Designing an antibody against a DUF6922 protein

The target is a bacterial DUF6922 domain-containing protein. The binding site spans helices and loops, with hydrophobic side chains lying among charged ones.

Target sequence: MEFNKNLFWDVQVETLDLEKHARFIIERVVSRGNRQDWQLLKRVYGKERIRDEAVRIRSLDKKTVSFLSVYLGLEKAEFRCCS

Starting antibody Fv: VH: EVQLQQSGAELVRPGALVKLSCKASGFNFSTSTMHWVKQRPEQGLEWIGRISVETGRIIYDPKFQGKASITADTSSNTAYLQLSSLTSEDTAVYYCARQVQIKFTIFFDYWGQGTSVTVSS VL: DIQMTQSPASLSVSVGETVTITCRASENIVKFLAWYQQKQGKSPQLLVYAASKLADGVPSRFSGSGSGTQYSLKINSLQSEDFGNYYCQHTLTLPGHTFGGGTKLEIK

Here is the predicted structure of the unmutated complex.
């Protein structure tokens, strides 16, 4: 089991670095991933790293922001996409 | 050729502080991730933590939070492990290792030769 | 966090025999597992990554397998140079790359 490769259709997956590209990987999974991708993301990064990166994502749709707001215990205004 | 050259053995007293070094050559250190691993005499391996040299982000195992301090210096291609408030439990060989990532899996493909630290009263 | 239970703790075998070392994770680690060999007085060396991929230069008599919580390292036709310690490691979570307790392989 690994992240759904269809999430990364526009890049070579072999070039994705979990540390350097954390925000990109997190954005793709929360915006486009399935339940299995989300469960894996939580285990790989942990809640604190997901929070640190998610608040800095420039663009997220309303549904995704609402989901992350509940999961992370944050107000929508704390997200860069929404301030 | 990839090499990780670690500093020499240390004999120190309890309560002291020691700083171990790991000099890298043969690869781009500034974009690498470096790990530290502890091995007590006749014991297994314990992961201490890592530093992403490029981003500066450091992650420690909770057991080593407050004990270990990991840093890196890109001008000398050297990673450092500082151990504080030393006790006999810190007597071990300490390894540095280079991270490789392939398809989201991480492993350590090169290890330094290890630095022996002995804490004695 | 994820605990790795490795067995056996030690094993005494003859050259030419086949050895299997097992590693159990406390939760599904999704094949994010590496195996290392450490000979006496030496640093660890990578054998297997991603549960089943052989590292460069590792003899084909070594193989890794497993999924979920159960993983194995197999050594076919054991050679005298294979004695030493073997460790598994999970690499699923960025914080905490826990090692198994190790297996000491002794040649009769």
């Amino acid at each position: 089991m690994e992240f759904n490769k269809n999430l990364f259709w526009d890049v070579q997956v072999e070039t994705l670095d979990l540390e350097k590209h954390a925000r990109f990987i997190i954005e793709r999974v929360v915006s486009r991933g399935n339940r299995q991708d989300w469960q894996l993301l939580k285990r790989v990064y942990g809640k604190e790293r997901i929070r640190d990166e998610a608040v800095r994502i420039r663009s997220l749709d309303k549904k995704t922001v609402s989901f992350l707001s509940v999961y992370l215990g944050l107000e929508k205004a704390e997200f860069r996409c929404c301030s | 050729e990839v090499q990780l050259q670690q500093s020499g053995a240390e004999l120190v007293r309890p309560g002291a502080l020691v700083k171990l070094s790991c000099k890298a050559s043969g690869f781009n250190f500034s974009t690498s991730t470096m790990h530290w691993v502890k091995q007590r005499p006749e014991q297994g391996l314990e992961w201490i933590g890592r530093i992403s040299v490029e981003t500066g982000r450091i992650i420690y195992d909770p057991k080593f939070q407050g004990k270990a301090s990991i840093t890196a210096d890109t001008s000398s291609n050297t990673a450092y492990l500082q151990l504080s408030s030393l006790t006999s439990e810190d007597t071990a060989v300490y390894y540095c290792a280079r991270q490789v990532q392939i398809k989201f899996t991480i492993f350590f493909d090169y290890w330094g030769q290890g630095t022996s630290v002995t804490v004695s009263s | 966090d994820i605990q790795m239970t490795q067995s056996p703790a030690s094993l005494s075998v003859s050259v030419g025999e086949t050895v299997t070392i097992t590693c159990r994770a406390s939760e599904n680690i999704v094949k994010f597992l590496a195996w290392y060999q450490q000979k006496q007085g030496k640093s660890p060396q990578l054998l297997v990554y991603a549960a089943s991929k052989l590292a460069d230069g590792v003899p084909s008599r070594f193989s890794g397998s497993g999924s979920g919580t159960q993983y194995s390292l197999k050594i076919n036709s054991l050679q005298s140079e294979d004695f030493g310690n073997y460790y598994c490691q999970h690499t699923l979570t960025l914080p905490g790359h826990t090692f198994g307790g190790g297996t000491k392989l002794e040649i009769k």

All structures and binding outcomes here are computed, not measured. Numbering is sequential along each chain rather than by an antibody scheme. Each candidate is made from the running best, initially the starting design, and compared with it.

1. Do heavy-chain Thr31Ala and Phe104Ala make a better predicted binder? Result: No, a far worse one. In the starting design, Phe104 in CDR-H3 nestles among target Phe3, Phe8, Val13, Leu16 and Leu18, while Thr31 makes no lasting contact. The candidate cannot be placed reliably on the target. Stripping the ring from that hydrophobic patch is the likely cause, though neither mutation is tested alone.

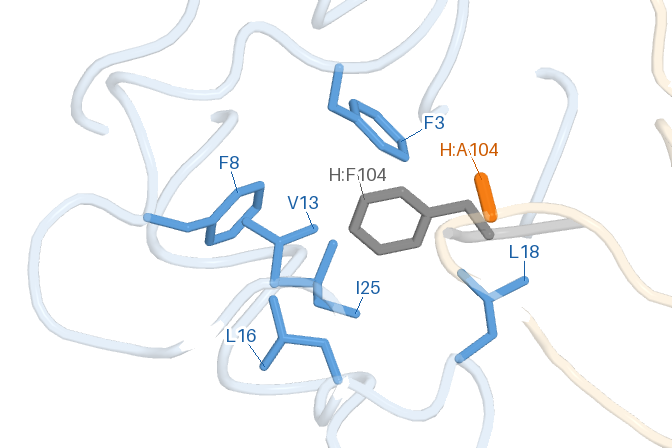
Heavy-chain Phe104Ala laid onto the earlier pose, with the old side chain gray, the new one orange, and target Phe3, Phe8, Val13, Leu16, Leu18 and Ile25 blue. Dashes in these pictures mark polar contacts in a single prediction; a bond that most other predictions lack is treated as absent in the text.

2. Up, down or flat: how do heavy-chain Arg57Asn and Lys103Glu with light-chain Thr93Ser affect predicted binding? Result: Down. Arg57 in CDR-H2 lies against target Glu19 and Arg49 and forms a salt bridge with Asp52. The shorter, neutral asparagine loses the bridge and most of that contact. Glu103 pairs with target Lys5 but approaches the like-charged Glu2, perhaps trading one repulsion for another. Position 93 stays peripheral.

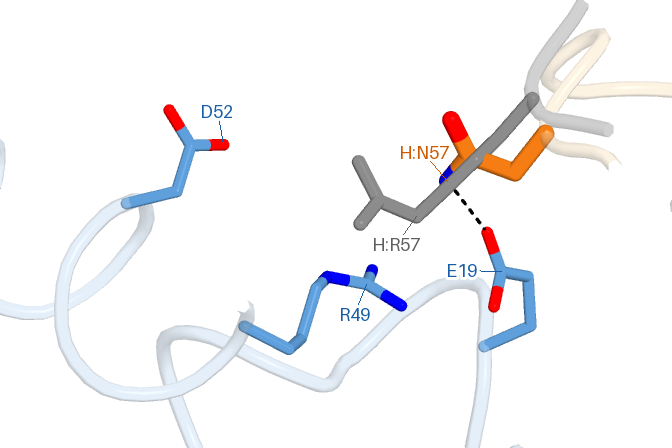
Heavy-chain Arg57Asn with target Glu19, Arg49 and Asp52.

3. Is the candidate with heavy-chain Ile106Tyr and light-chain Val30Met predicted to bind worse than the running best? Result: Yes, it is worse. Ile106 in CDR-H3 touches target Leu18, which tyrosine fails to do, while Met30 keeps valine's contact with target Met1. Light-chain Leu94 also loses its contact with target Leu18 and its backbone hydrogen bond to Val44, suggesting a wider disturbance of the fit.

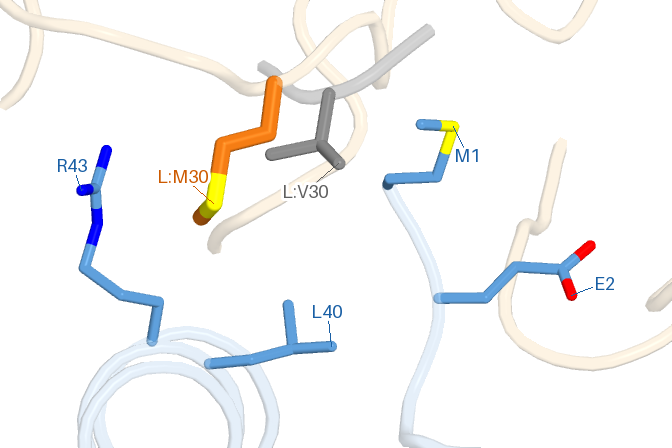
Light-chain Val30Met with target Met1, Glu2, Leu40 and Arg43.

4. Do light-chain Val30Phe and Pro95Asn favour or disfavour predicted binding? Result: They favour it, and both are carried forward. Position 30 in CDR-L1 shifts from target Met1 to Leu40, a helix residue whose hydrophobic side chain plausibly suits the larger ring. Position 95 in CDR-L3 gives up a faint contact with target Val44, though removing proline may relax the loop. Elsewhere, heavy-chain Lys103 no longer sits near the like-charged target Lys5, and light-chain Asn28 loses a hydrogen bond to target Arg43.

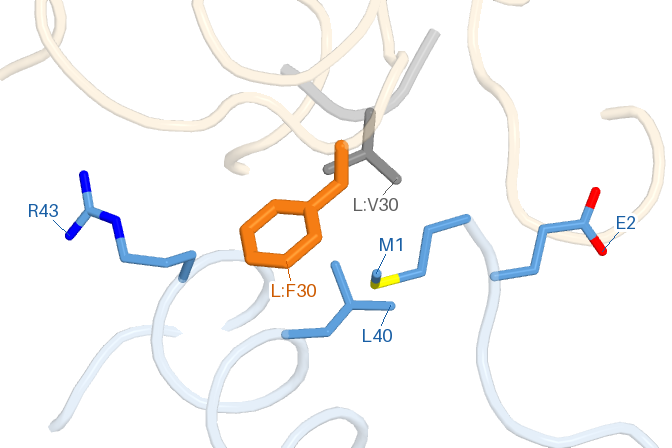
Light-chain Val30Phe with target Met1, Glu2, Leu40 and Arg43.

5. Do heavy-chain Arg57His, Lys103Gly and Phe104Val make a better predicted binder? Result: No, a far worse one. Val104 still reaches target Phe3 and Leu18, but not Phe8, Val13 or Leu16, so it probably underfills the patch. His57 offers target Glu19 a hydrogen bond in place of a salt bridge. Gly103 loses only glancing contacts but may loosen CDR-H3.

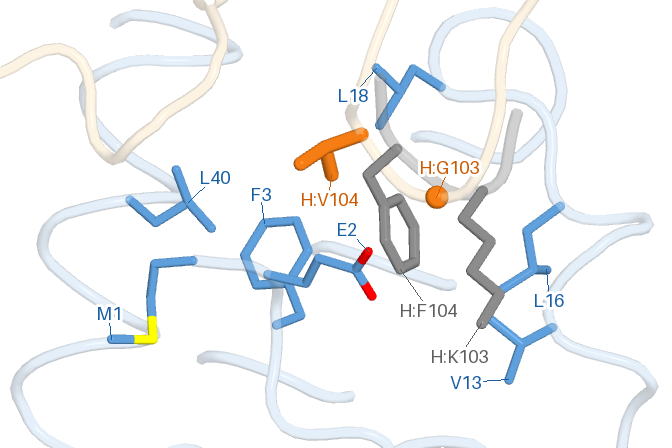
Heavy-chain Phe104Val and Lys103Gly with target residues including Phe3, Val13, Leu16 and Leu18.

6. Up, down or flat: where does predicted binding go with heavy-chain Arg57Glu and light-chain Phe30Trp and Leu92Trp? Result: Far down. No trustworthy complex emerges, so only the old contacts offer clues. Glutamate would put a negative charge beside target Glu19, formerly Arg57's partner. The tryptophans may be too bulky where Phe30 meets target Leu40 and Leu92 meets target Arg43.

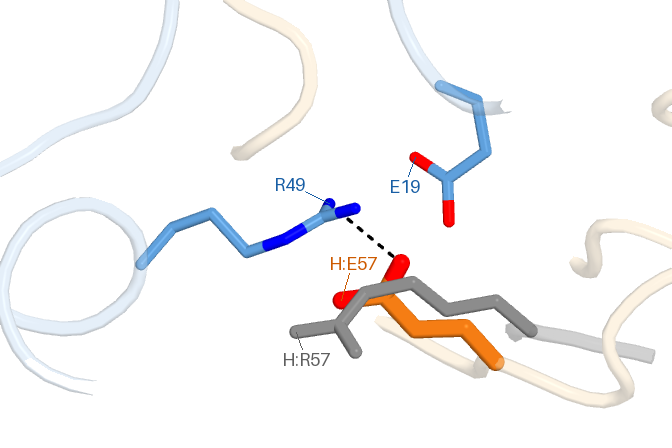
Heavy-chain Arg57Glu with target Glu19 and Arg49.

7. Is predicted binding worse with heavy-chain Thr105Asn and light-chain Leu92Met and Leu94Met? Result: Yes, it is worse. Asn105 loses a marginal contact with target Glu2, and Met92 stays against target Arg43. Met94 keeps leucine's interactions and adds packing against target Glu19 and Val44, while light-chain Asn95 gains a hydrogen bond to the backbone of target Tyr45. These contacts do not explain the decline.

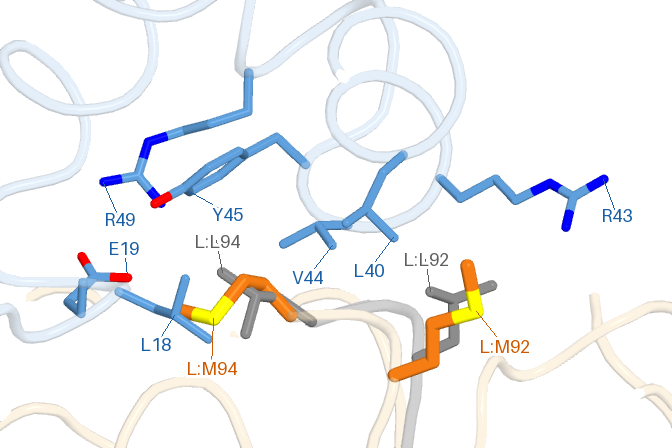
Light-chain Leu94Met and Leu92Met with target residues including Leu18, Glu19, Arg43, Val44 and Tyr45.

8. Do heavy-chain Lys103Arg and light-chain Phe32Ala favour or disfavour modelled binding? Result: They favour it, and both join the running best. Lys103 only grazes the target, whereas arginine forms salt bridges with target Glu2 and Glu14, probably helped by its longer reach and broader charged group. Ala32 gives up the ring's contact with target Leu40, while target Met1 gains a backbone hydrogen bond with light-chain Phe30 and contact with light-chain Leu92. Either mutation could account for the gain.

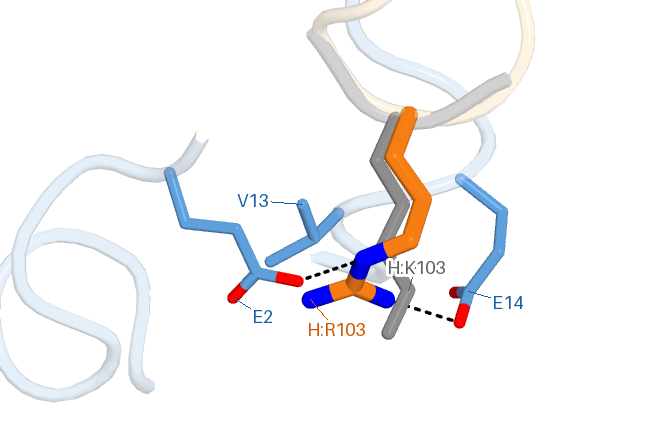
Heavy-chain Lys103Arg with target Glu2, Val13 and Glu14.

9. Do heavy-chain Thr105Asn and Asp109Ala make a better predicted binder? Result: No, it is about the same, and neither is kept. Asn105 hydrogen-bonds to the backbone of target Met1, which threonine only brushes. However, light-chain Phe30 and Leu92 lose their packing against that methionine, possibly cancelling the benefit. Position 109 has no persistent contact in either form.

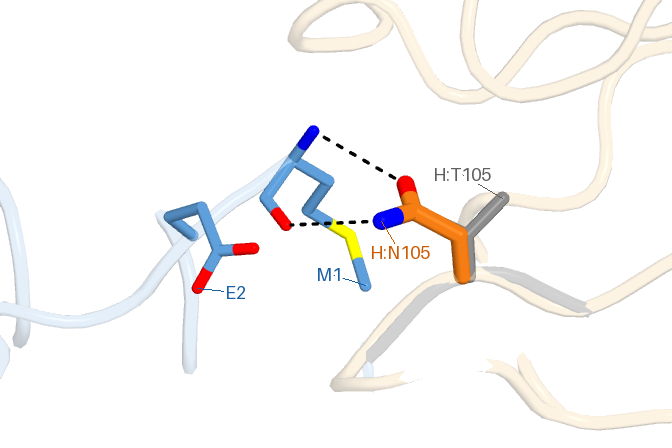
Heavy-chain Thr105Asn with target Met1 and Glu2.

10. Up, down or flat: how do heavy-chain Gln101Asn and light-chain Phe30Tyr affect computed binding? Result: Down. Gln101 in CDR-H3 hydrogen-bonds to the backbone of target Leu16 and Leu18 and rests against Asp17 and Leu18. Asparagine, one carbon shorter, keeps only the Asp17 contact. Tyr30 retains phenylalanine's interactions, so lost reach at position 101 is the likelier explanation.

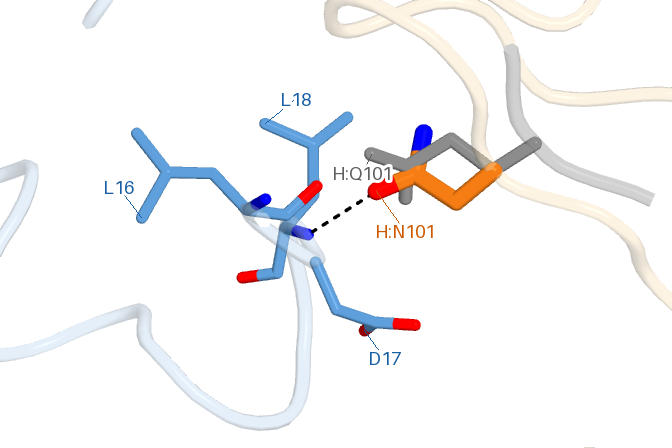
Heavy-chain Gln101Asn with target Leu16, Asp17 and Leu18.

11. Is the candidate with light-chain Thr93Ile and Leu94Ile expected to bind worse than the running best? Result: Yes, it is worse. Position 93 still skims target Arg43 and Val44. Ile94 preserves the contacts with target Leu18 and Tyr45 and the backbone hydrogen bond to Val44, and light-chain Asn95 gains a hydrogen bond to the backbone of target Tyr45. Nothing in these contacts accounts for the loss.

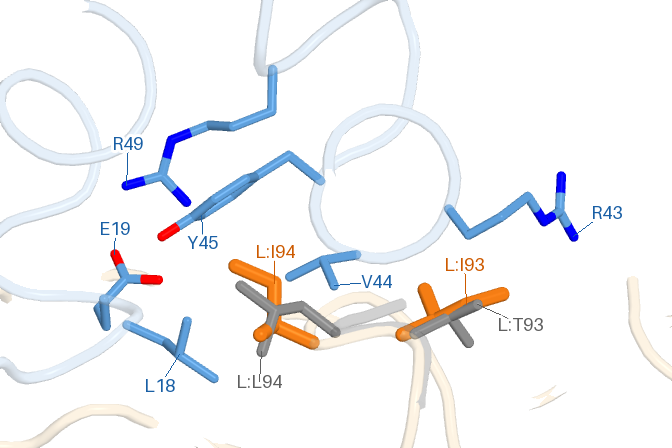
Light-chain Leu94Ile and Thr93Ile with target residues including Leu18, Arg43, Val44 and Tyr45.

12. Do heavy-chain Glu54Arg and Phe104Trp with light-chain Glu27Trp favour or disfavour predicted binding? Result: They disfavour it. Arg54 in CDR-H2 turns a salt bridge with target Lys20 into a meeting of positive charges. Trp27 in CDR-L1 still touches target Arg43 but cannot pair with its charge. Trp104 covers the hydrophobic patch and extends to target Met1, Glu2 and Ile25, but the lost charge pairs may outweigh any benefit.

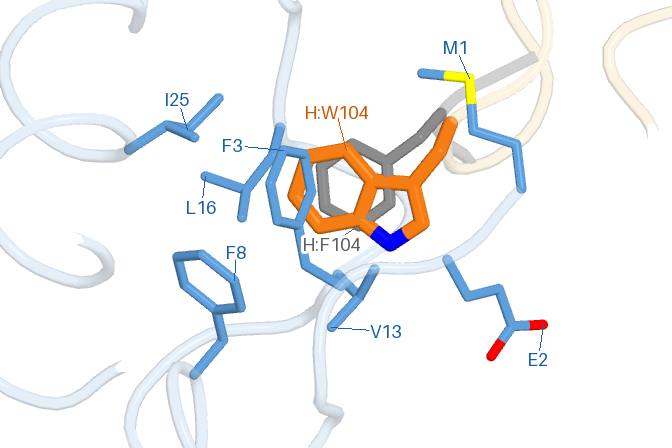
Heavy-chain Phe104Trp with target Met1, Glu2, Phe3, Phe8, Val13, Leu16 and Ile25.

13. Do heavy-chain Gln101Glu and Phe104Ile with light-chain Glu27Asp make a better predicted binder? Result: No, a far worse one. Ile104 touches target Phe3 and Leu40, abandoning most of the ring's patch. Glu101 loses the hydrogen bond to target Leu16 and brings negative charge near Asp17. Both probably hurt, whereas Asp27 keeps the salt bridge with target Arg43. Heavy-chain Ile106 also parts from target Leu18, and the light chain loses some contact with target Met1.

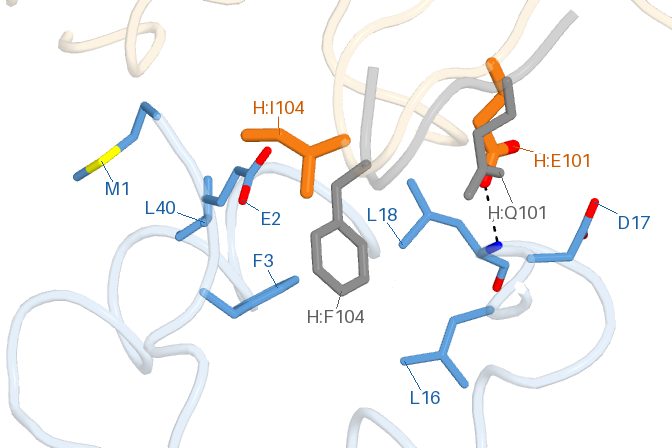
Heavy-chain Phe104Ile and Gln101Glu with target residues including Phe3, Leu16, Asp17, Leu18 and Leu40.

14. Up, down or flat: how do light-chain Leu92Val, Thr93Ser and His97Phe affect predicted binding? Result: Up, and all three are kept. Val92 stays against target Arg43 but leaves Met1, Ser93 remains peripheral, and position 97 has no stable contact before or after. The gain may be indirect, with a reshaped CDR-L3 letting CDR-L1 settle closer: light-chain Phe30 now reaches target Gln39 and Arg43, and the backbone of light-chain Asn28 regains its hydrogen bond to that arginine.

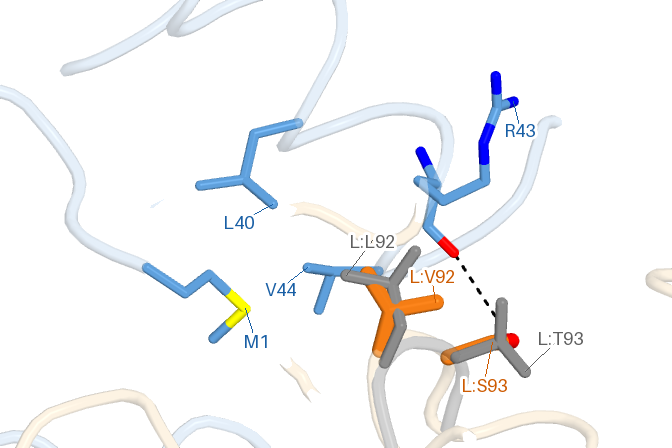
Light-chain Leu92Val and Thr93Ser with target Met1, Leu40, Arg43 and Val44.

15. Is predicted binding worse with heavy-chain Thr31Lys and Gln99Glu? Result: No, it is roughly equivalent, and the running best stands. Neither original residue engages the target steadily, nor does Glu99. Lys31 in CDR-H1 comes near the like-charged target Lys20, apparently at little cost.

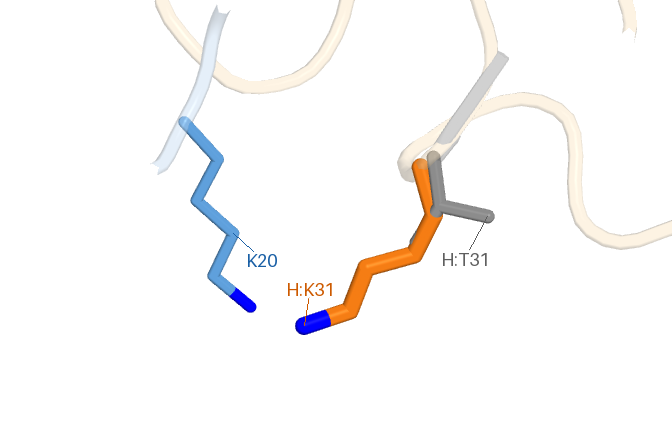
Heavy-chain Thr31Lys with target Lys20.

The best design overall is candidate 14, predicted to bind far better than the start, with a confidently modelled interface. It carries heavy-chain Lys103Arg and light-chain Val30Phe, Phe32Ala, Leu92Val, Thr93Ser, Pro95Asn and His97Phe.

Final sequence: VH: EVQLQQSGAELVRPGALVKLSCKASGFNFSTSTMHWVKQRPEQGLEWIGRISVETGRIIYDPKFQGKASITADTSSNTAYLQLSSLTSEDTAVYYCARQVQIRFTIFFDYWGQGTSVTVSS VL: DIQMTQSPASLSVSVGETVTITCRASENIFKALAWYQQKQGKSPQLLVYAASKLADGVPSRFSGSGSGTQYSLKINSLQSEDFGNYYCQHTVSLNGFTFGGGTKLEIK

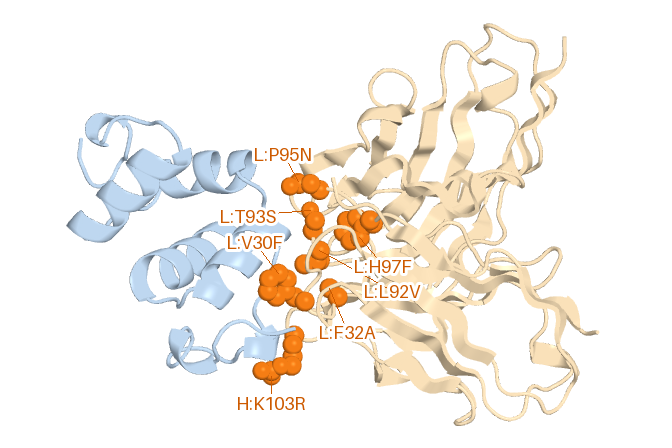
The final complex, with the target pale blue, the binder pale orange and side chains that differ from the start as orange spheres.

What does this target want? Because the mutations come in groups, preferences at single positions are inferences. In the heavy chain, the predictions favour an aromatic Phe104 in the target's hydrophobic patch, Ile106 against target Leu18, and a neutral Gln101 long enough to reach the target backbone. Complementary charges surround this core: Arg103 for target Glu2 and Glu14, Arg50 and Arg57 for target Glu19, and Glu54 for target Lys20.

In the light chain, they favour Phe30 against target Leu40, an acidic residue at position 27 for target Arg43, compact side chains at 32, 92 and 93, and Leu94 beside target Leu18 and Tyr45. They disfavour designs that shrink heavy-chain Phe104 or Gln101, break the charge pairs, or replace light-chain Leu94, even with a similar side chain. Extra contacts alone do not ensure better predicted binding.